# Reading a nanobody interface on a carrier domain

The starting design is a 119-residue nanobody set against a carrier domain-containing protein from Alphaproteobacteria.

Target: MDPKIADAIAAALSEVTERPVSNVTADMRFDRDFDLDSYMFVQFLLGLEDKVPGLRFDPESIGQAGFNTMGSLADHIAGRVSATGEMADA

Starting nanobody: QVKLQESGGGLVQPGGSLRLSCASSVPLSVLILLGWYRQAPGKQRELVAGIKGREDTDYADSVKGRFTISRDDAKNTVFLQMNSLTTEDTAVYYCNALTSEDGLLYVYWGQGTQVTVSS

Structure prediction before any mutation:
């Protein structure tokens, strides 16, 4: 998992849960390991948009991609930003 | 594939009312969360009102008592009744929905409708 993307995920989780979050792993689930309800999940994605340049979770950007683990989310983000050349250097 | 289309925005005087509509391309029963968010210029998009199921509603503190979220399953439409509007309610309002399939969460947004509260 890309370290810059992992750091952005941890930062967004910390804001939504209002507690420090670090050491996010690919197998972690946002519903099981962080107790995110439906509202918190939306707030988490909005927080990621602020932390990852060029990332937007709108119909054109997200498509039909579904997410259940931090790894699947991180892979989606890496694919998007690699295509734009913004965060791929990390 | 869920498509959401907002309507009902516009210009209104302080103290006035507007009713926003969000038409869904799918039955509302397949959606696990429906809601309205808003974004004022220079601010982050924020929750205004959400509804889970038929009765489980949640509201931002700034809109409690003034705004009401509701749903009409026969029309596949979610509404936001906005009363006692102030200039602080000026924003683009977005419809939002979540689905769950095979343990995967999918998030959908509409394109937004502008609400402007101005004397």
């Amino acid at each position: 998992m890309d370290p810059k993307i992992a750091d952005a995920i941890a930062a967004a989780l910390s804001e939504v849960t209002e507690r420090p979050v670090s050491n996010v792993t690919a197998d972690m689930r946002f519903d099981r390991d962080f107790d995110l309800d439906s509202y918190m999940f939306v707030q988490f994605l909005l927080g990621l948009e602020d932390k990852v340049p060029g990332l937007r979770f709108d119909p054109e950007s997200i498509g039909q991609a579904g997410f259940n683990t931090m790894g699947s989310l991180a892979d989606h983000i890496a694919g998007r930003v690699s295509a734009t050349g913004e965060m791929a250097d990390a | 594939q869920v498509k959401l289309q907002e309507s009902g925005g516009g210009l209104v005087q302080p103290g006035g009312s507007l009713r926003l509509s969000c038409a869904s391309s799918v039955p509302l029963s397949v959606l696990i969360l429906l809601g309205w968010y808003r974004q004022a210029p220079g601010k982050q998009r924020e929750l205004v009102a959400g509804i889970k199921g038929r009765e489980d509603t949640d509201y931002a503190d700034s809109v409690k008592g003034r705004f009401t979220i509701s749903r009409d399953d026969a029309k596949n439409t979610v509404f936001l009744q906005m009363n006692s509007l102030t200039t602080e309610d000026t924003a683009v309002y977005y419809c939002n929905a979540l689905t769950s399939e095979d343990g995967l969460l999918y998030v959908y947004w509409g394109q937004g409708t502008q609400v402007t509260v101005s004397s």

All structures and binding outcomes here come from computation, not measurement. Numbering runs sequentially along each chain, not by an antibody scheme.

The binder's CDR3 lies along target F41, V42, L45 and the A65–N68 loop. Binder L33, L47 and K52 gather around target Y39, while framework residues Y37 and W109 cover target V42 and L46. Each variant is compared with the baseline, the best design so far.

## I51V

Binder I51, in CDR2, grazes target Y39. What does a shorter side chain do?

Prediction: Affinity is essentially unchanged. V51 hydrogen-bonds to Y39 through its backbone, which suggests that the removed carbon matters little. The baseline stays.

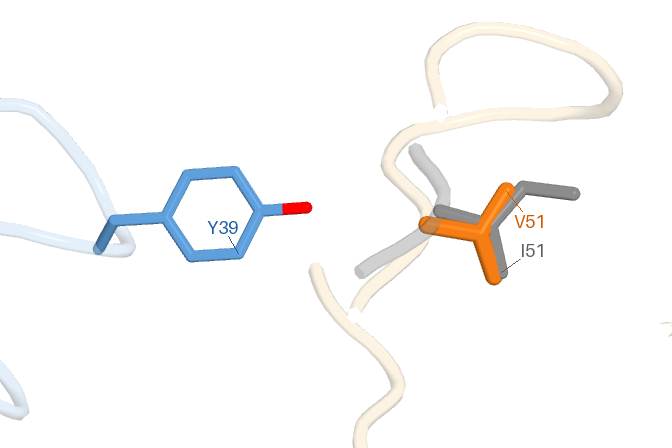
I51V beside target Y39, with the old side chain gray, the new one orange and target residues blue. In every panel, a dashed line is a polar contact in that particular model; the description keeps to bonds found in a majority of the models.

## L33I

Binder L33, in CDR1, rests against target S38 and Y39. How does its isomer fare?

Prediction: Binding is weaker, and no reliable pose emerges. Isoleucine branches closer to the backbone, which may fit this spot poorly. L33 stays.

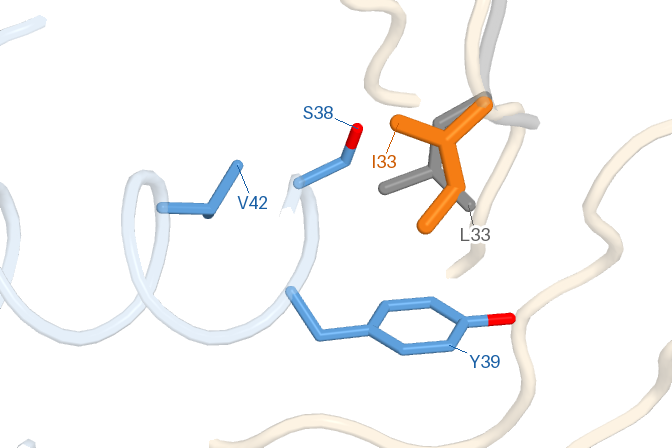
L33I with target S38, Y39 and V42.

## I32S

Binder I32, in CDR1, has no consistent target contact. What happens with a small, polar residue?

Prediction: Affinity holds about level. S32 only brushes target S38, and the replacement is not kept.

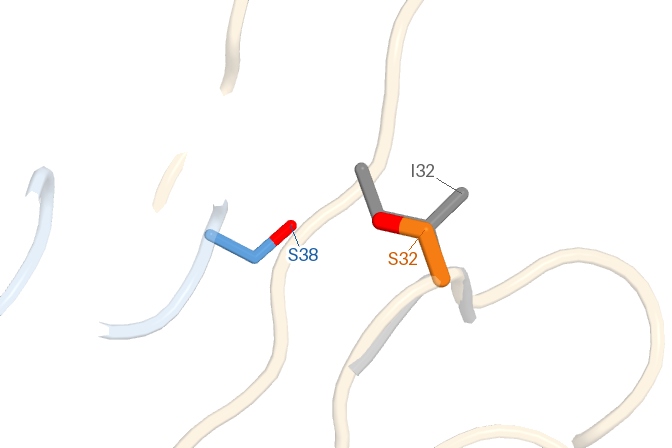
I32S with target S38.

## L98V + L105Y + Y106F

In the binder's CDR3, L98 contacts target S38 and V42, L105 contacts F41 and pairs backbones with F67, and Y106 lies on A65 and G66. What do these replacements do together?

Prediction: Affinity increases, and this variant becomes the baseline. Y105 reaches target D37, S38 and F41 and hydrogen-bonds to the L36 backbone. V98 makes lighter contact than leucine did, and F106 keeps the same partners. Tyrosine's reach and hydroxyl could explain the gain, but no replacement is tested alone.

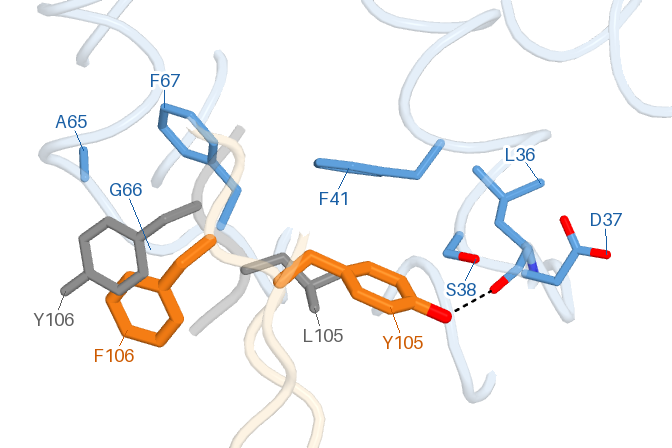
L105Y and Y106F with target L36, D37, S38, F41, A65, G66 and F67.

## G50V

Binder G50, in CDR2, hydrogen-bonds through its backbone to target Y39. What does adding a side chain do?

Prediction: Binding is about the same. V50 leans on Y39, apparently an even trade for the hydrogen bond. G50 stays.

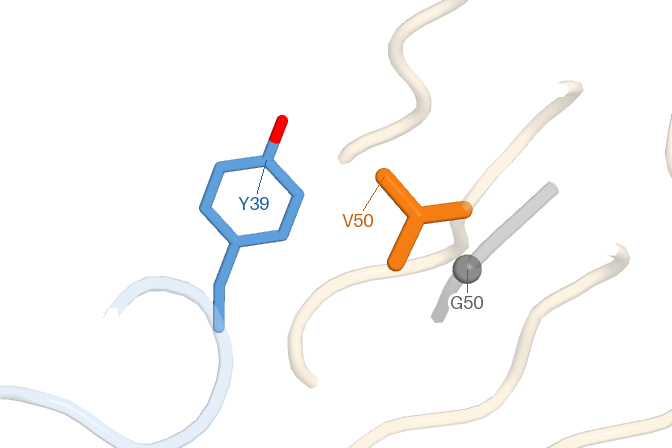
G50V with target Y39.

## I32S + I51Y + Y105S

Binder I32 and I51 now lightly touch target S38 and Y39, respectively, while Y105 contacts L36–S38 and F41. How does this combination fare?

Prediction: Affinity is lower, with no dependable pose, so the baseline stands. Losing the ring at 105 is a plausible cause, though added bulk at 51 could contribute.

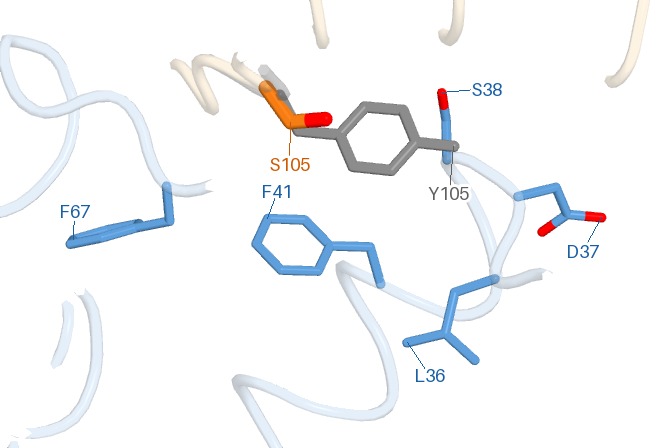
Y105S with target L36, D37, S38, F41 and F67.

## V107K

Binder V107 sits against target F41, V42 and L45. What follows from lysine here?

Prediction: Binding is much weaker, and the pose becomes uncertain. These neighbors are hydrophobic, so burying a charge among them is probably costly. V107 stays.

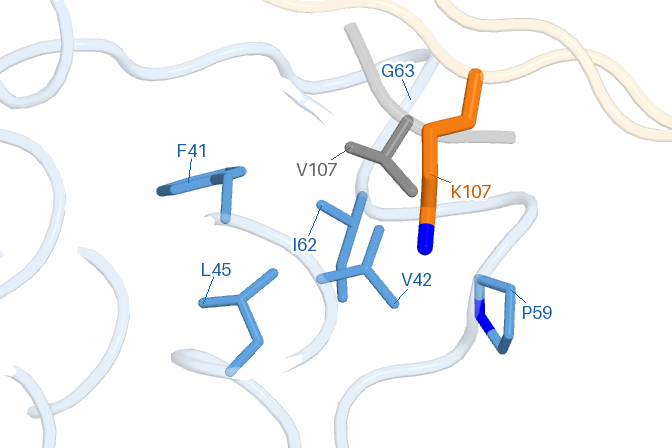
V107K with target F41, V42, L45, P59, I62 and G63.

## V98G

Binder V98 makes only light contact with target S38 and V42. What if its side chain goes?

Prediction: Affinity decreases sharply, and no clear pose remains. The contacts hardly explain this; glycine may loosen the base of CDR3, where leucine or valine can lend support. V98 stays.

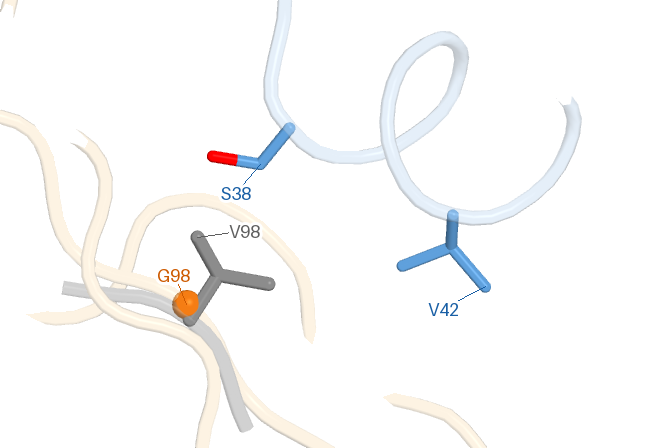
V98G with target S38 and V42.

## I51Y + Y105N + Y108V

Binder I51 skims target Y39, Y105 meets L36–S38 and F41, and Y108 skims G63. What is their joint replacement worth?

Prediction: Affinity is far lower, without a trustworthy pose, and the variant is dropped. Asparagine can hydrogen-bond but lacks tyrosine's broad face, although the other replacements may share responsibility.

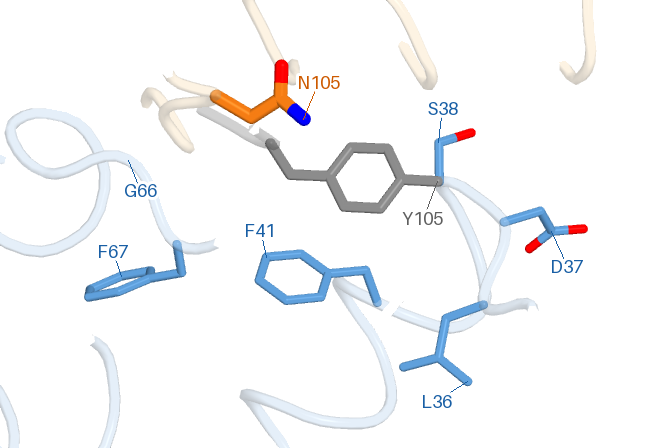
Y105N, laid onto the earlier design's pose, with target L36, D37, S38, F41, G66 and F67.

## G50S

Binder G50 offers target Y39 only its backbone. How does serine compare?

Prediction: Binding changes little. S50 has no lasting target contact, and binder K52 loses its contact with Y39, suggesting that this edge of the interface is forgiving. G50 stays.

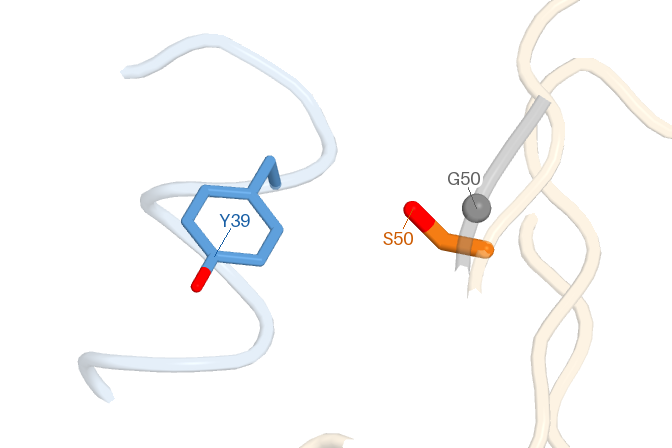
G50S with target Y39.

## F106P

Binder F106 covers target A65 and G66. What does proline do here?

Prediction: Affinity decreases, and the pose is unresolved. Proline removes the aromatic surface shared by tyrosine and phenylalanine, and may also distort the CDR3 backbone. F106 stays.

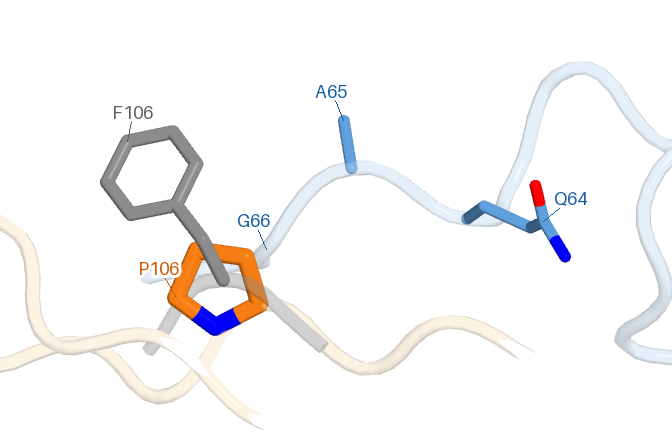
F106P with target Q64, A65 and G66.

## K52I + G103W + Y105Q

Binder K52 lies against target Y39, G103 grazes D31 and N68, and Y105 contacts L36–S38 and F41. How does the interface respond?

Prediction: Binding is far weaker, with no convincing pose, and the baseline stands. Tryptophan may crowd the CDR3 turn, and glutamine may not substitute for the ring, but the effects cannot be separated.

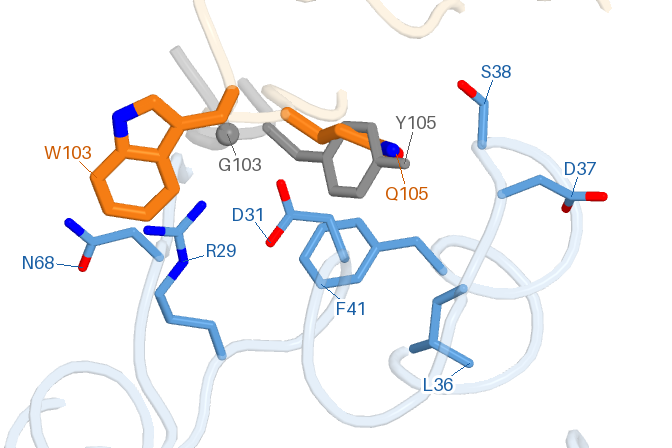
Y105Q and G103W with target R29, D31, L36, D37, S38, F41 and N68.

## I32S

Binder I32 brushes target S38 in the current baseline. What does serine do alongside the altered CDR3?

Prediction: Affinity is higher, giving a new baseline. S32 still only brushes S38, but binder Y105 gains contact with target D31, and binder R45 no longer sits close to the like-charged target R56. The benefit seems indirect and dependent on context, since the same replacement was neutral earlier.

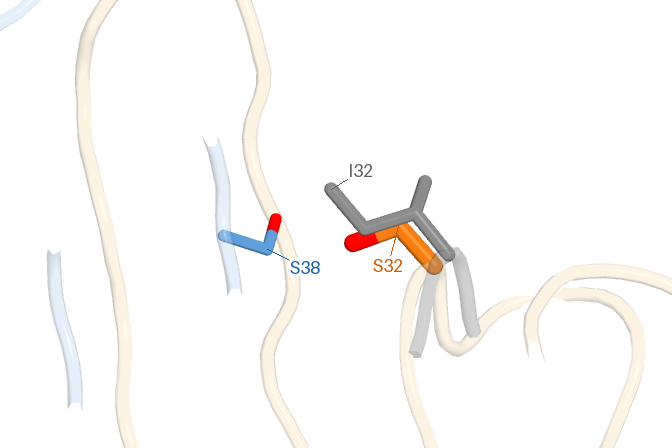
I32S with target S38.

## L33V

Binder L33 still rests on target S38 and Y39. How does valine compare?

Prediction: Binding is weaker, so L33 stays. V33 touches the same residues, so the contacts alone do not explain it. Valine and isoleucine both branch next to the backbone, suggesting that leucine's shape matters.

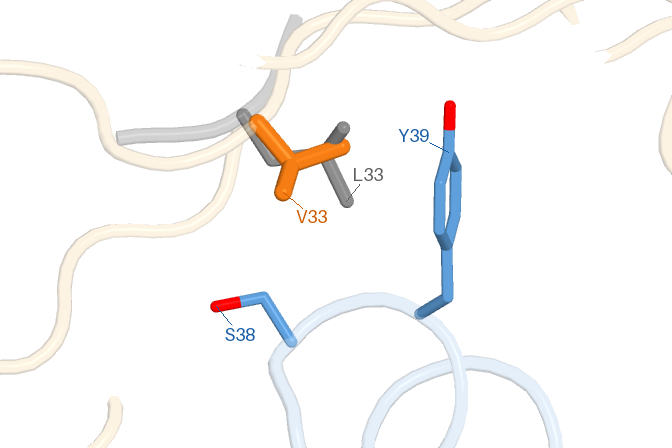
L33V with target S38 and Y39.

## K52D + G103N + Y105S

Binder K52 contacts target Y39, and G103 skims R29, D31, F67 and N68. Y105 now meets F30, D31 and F41 and hydrogen-bonds to the L36 and F67 backbones. What do these polar replacements do?

Prediction: Affinity decreases greatly, and the variant is dropped. D52 leaves Y39, and N103 grazes only N68. S105 keeps F41 and the F67 backbone bond but loses F30, D31 and L36. The smaller footprint probably contributes, though no single replacement can be blamed.

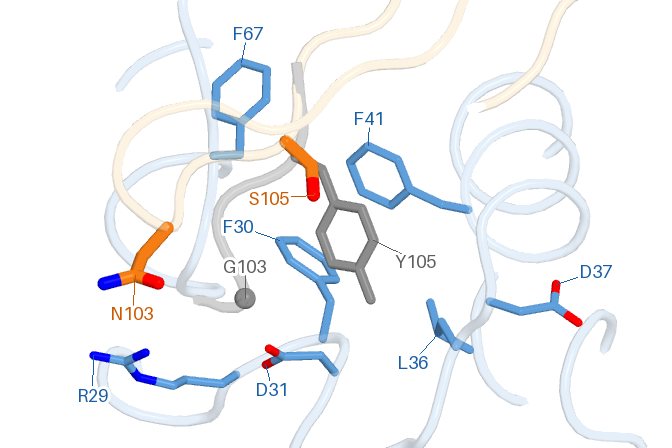
Y105S and G103N with target R29, F30, D31, L36, D37, F41 and F67.

## S100I

Binder S100, in CDR3, lightly touches target S38. What does a larger, hydrophobic residue do?

Prediction: Binding is much stronger, and this becomes the baseline. I100 brushes target L36, D37 and S38. Binder Q39 and R45 gain contacts with target R56, despite the like charges of the arginines, while binder Q44 loses its hydrogen bond to target D50. Such light local contact hardly explains the gain; isoleucine may steady CDR3.

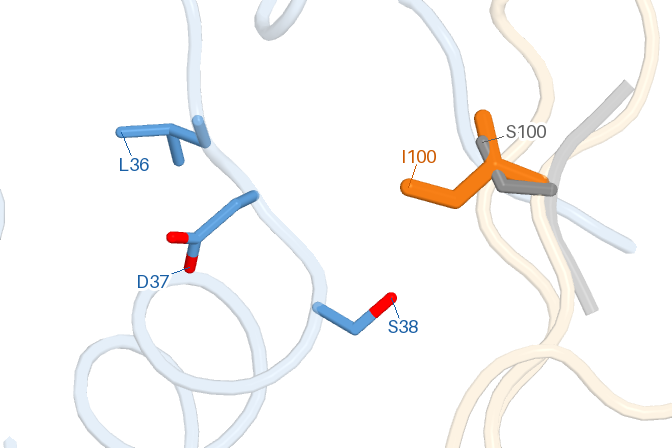
S100I with target L36, D37 and S38.

## L104G

Binder L104 lies across target G66, F67 and N68. What happens without its side chain?

Prediction: Affinity is much lower, so L104 stays. G104 just grazes F67 and N68. Farther away, binder R45 loses its salt bridge to target E49 and its contacts with R56 and F57. Leucine probably helps seat the whole nanobody.

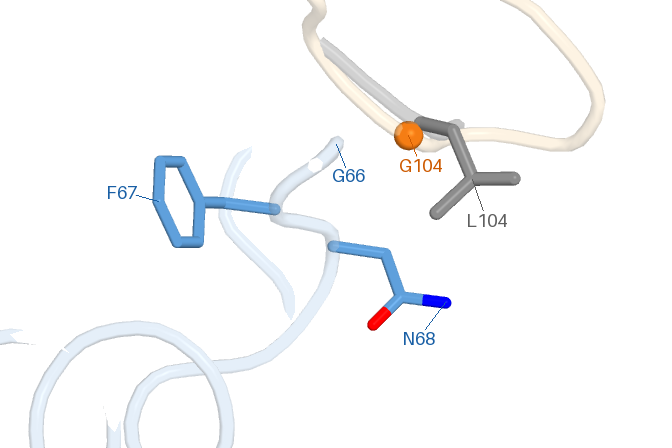
L104G with target G66, F67 and N68.

## V30I

Binder V30, in CDR1, makes no regular target contact. What does an extra carbon do?

Prediction: Affinity is effectively the same. I30 also stays clear of the target, and the replacement is not kept.

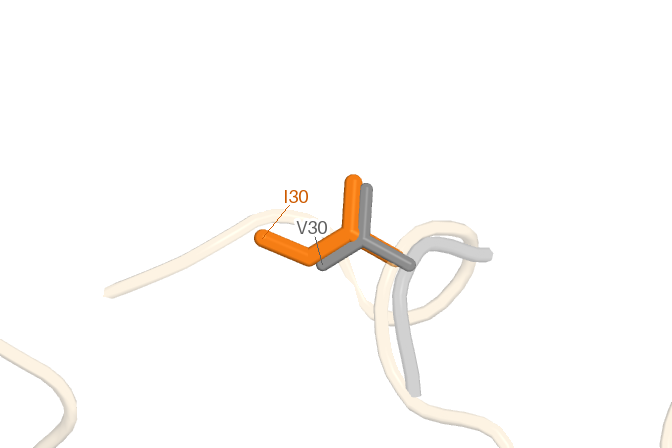
V30I, with no target residue close enough to draw.

## The final design

The best design overall carries I32S + L98V + S100I + L105Y + Y106F. Its modelled interface is confident, and its predicted affinity is far higher than the starting design's.

Final nanobody: QVKLQESGGGLVQPGGSLRLSCASSVPLSVLSLLGWYRQAPGKQRELVAGIKGREDTDYADSVKGRFTISRDDAKNTVFLQMNSLTTEDTAVYYCNAVTIEDGLYFVYWGQGTQVTVSS

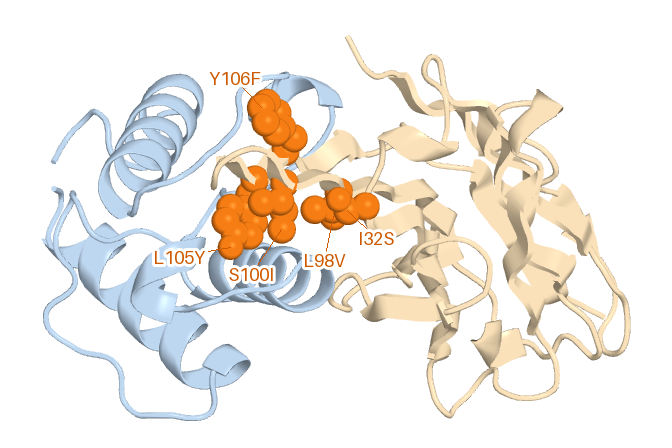
The final complex, with the target pale blue, the binder pale orange and side chains that differ from the start as orange spheres.

## What this target wants

The predictions favor a largely hydrophobic CDR3 spanning the target's F41–L45 face and A65–N68 loop. They favor leucine at binder 104, an aromatic ring at 106 and nonpolar valine at 107. Tyrosine at 105 reaches target F30, D31, L36 and F41, though its value is inferred only from combined replacements. Valine at 98, isoleucine at 100 and, with this CDR3, serine at 32 are favored despite modest direct contact.

Against target S38 and Y39, leucine is preferred at binder 33, while positions 30, 50 and 51 tolerate the small changes tried. In the framework, binder Y37 and W109 cover target V42 and L46, and binder R45 pairs with target E49, although none of these positions is varied.

The predictions disfavor glycine at binder 98 or 104, proline at 106, lysine at 107, isoleucine or valine at 33, and combinations that trade Y105 for a smaller polar residue.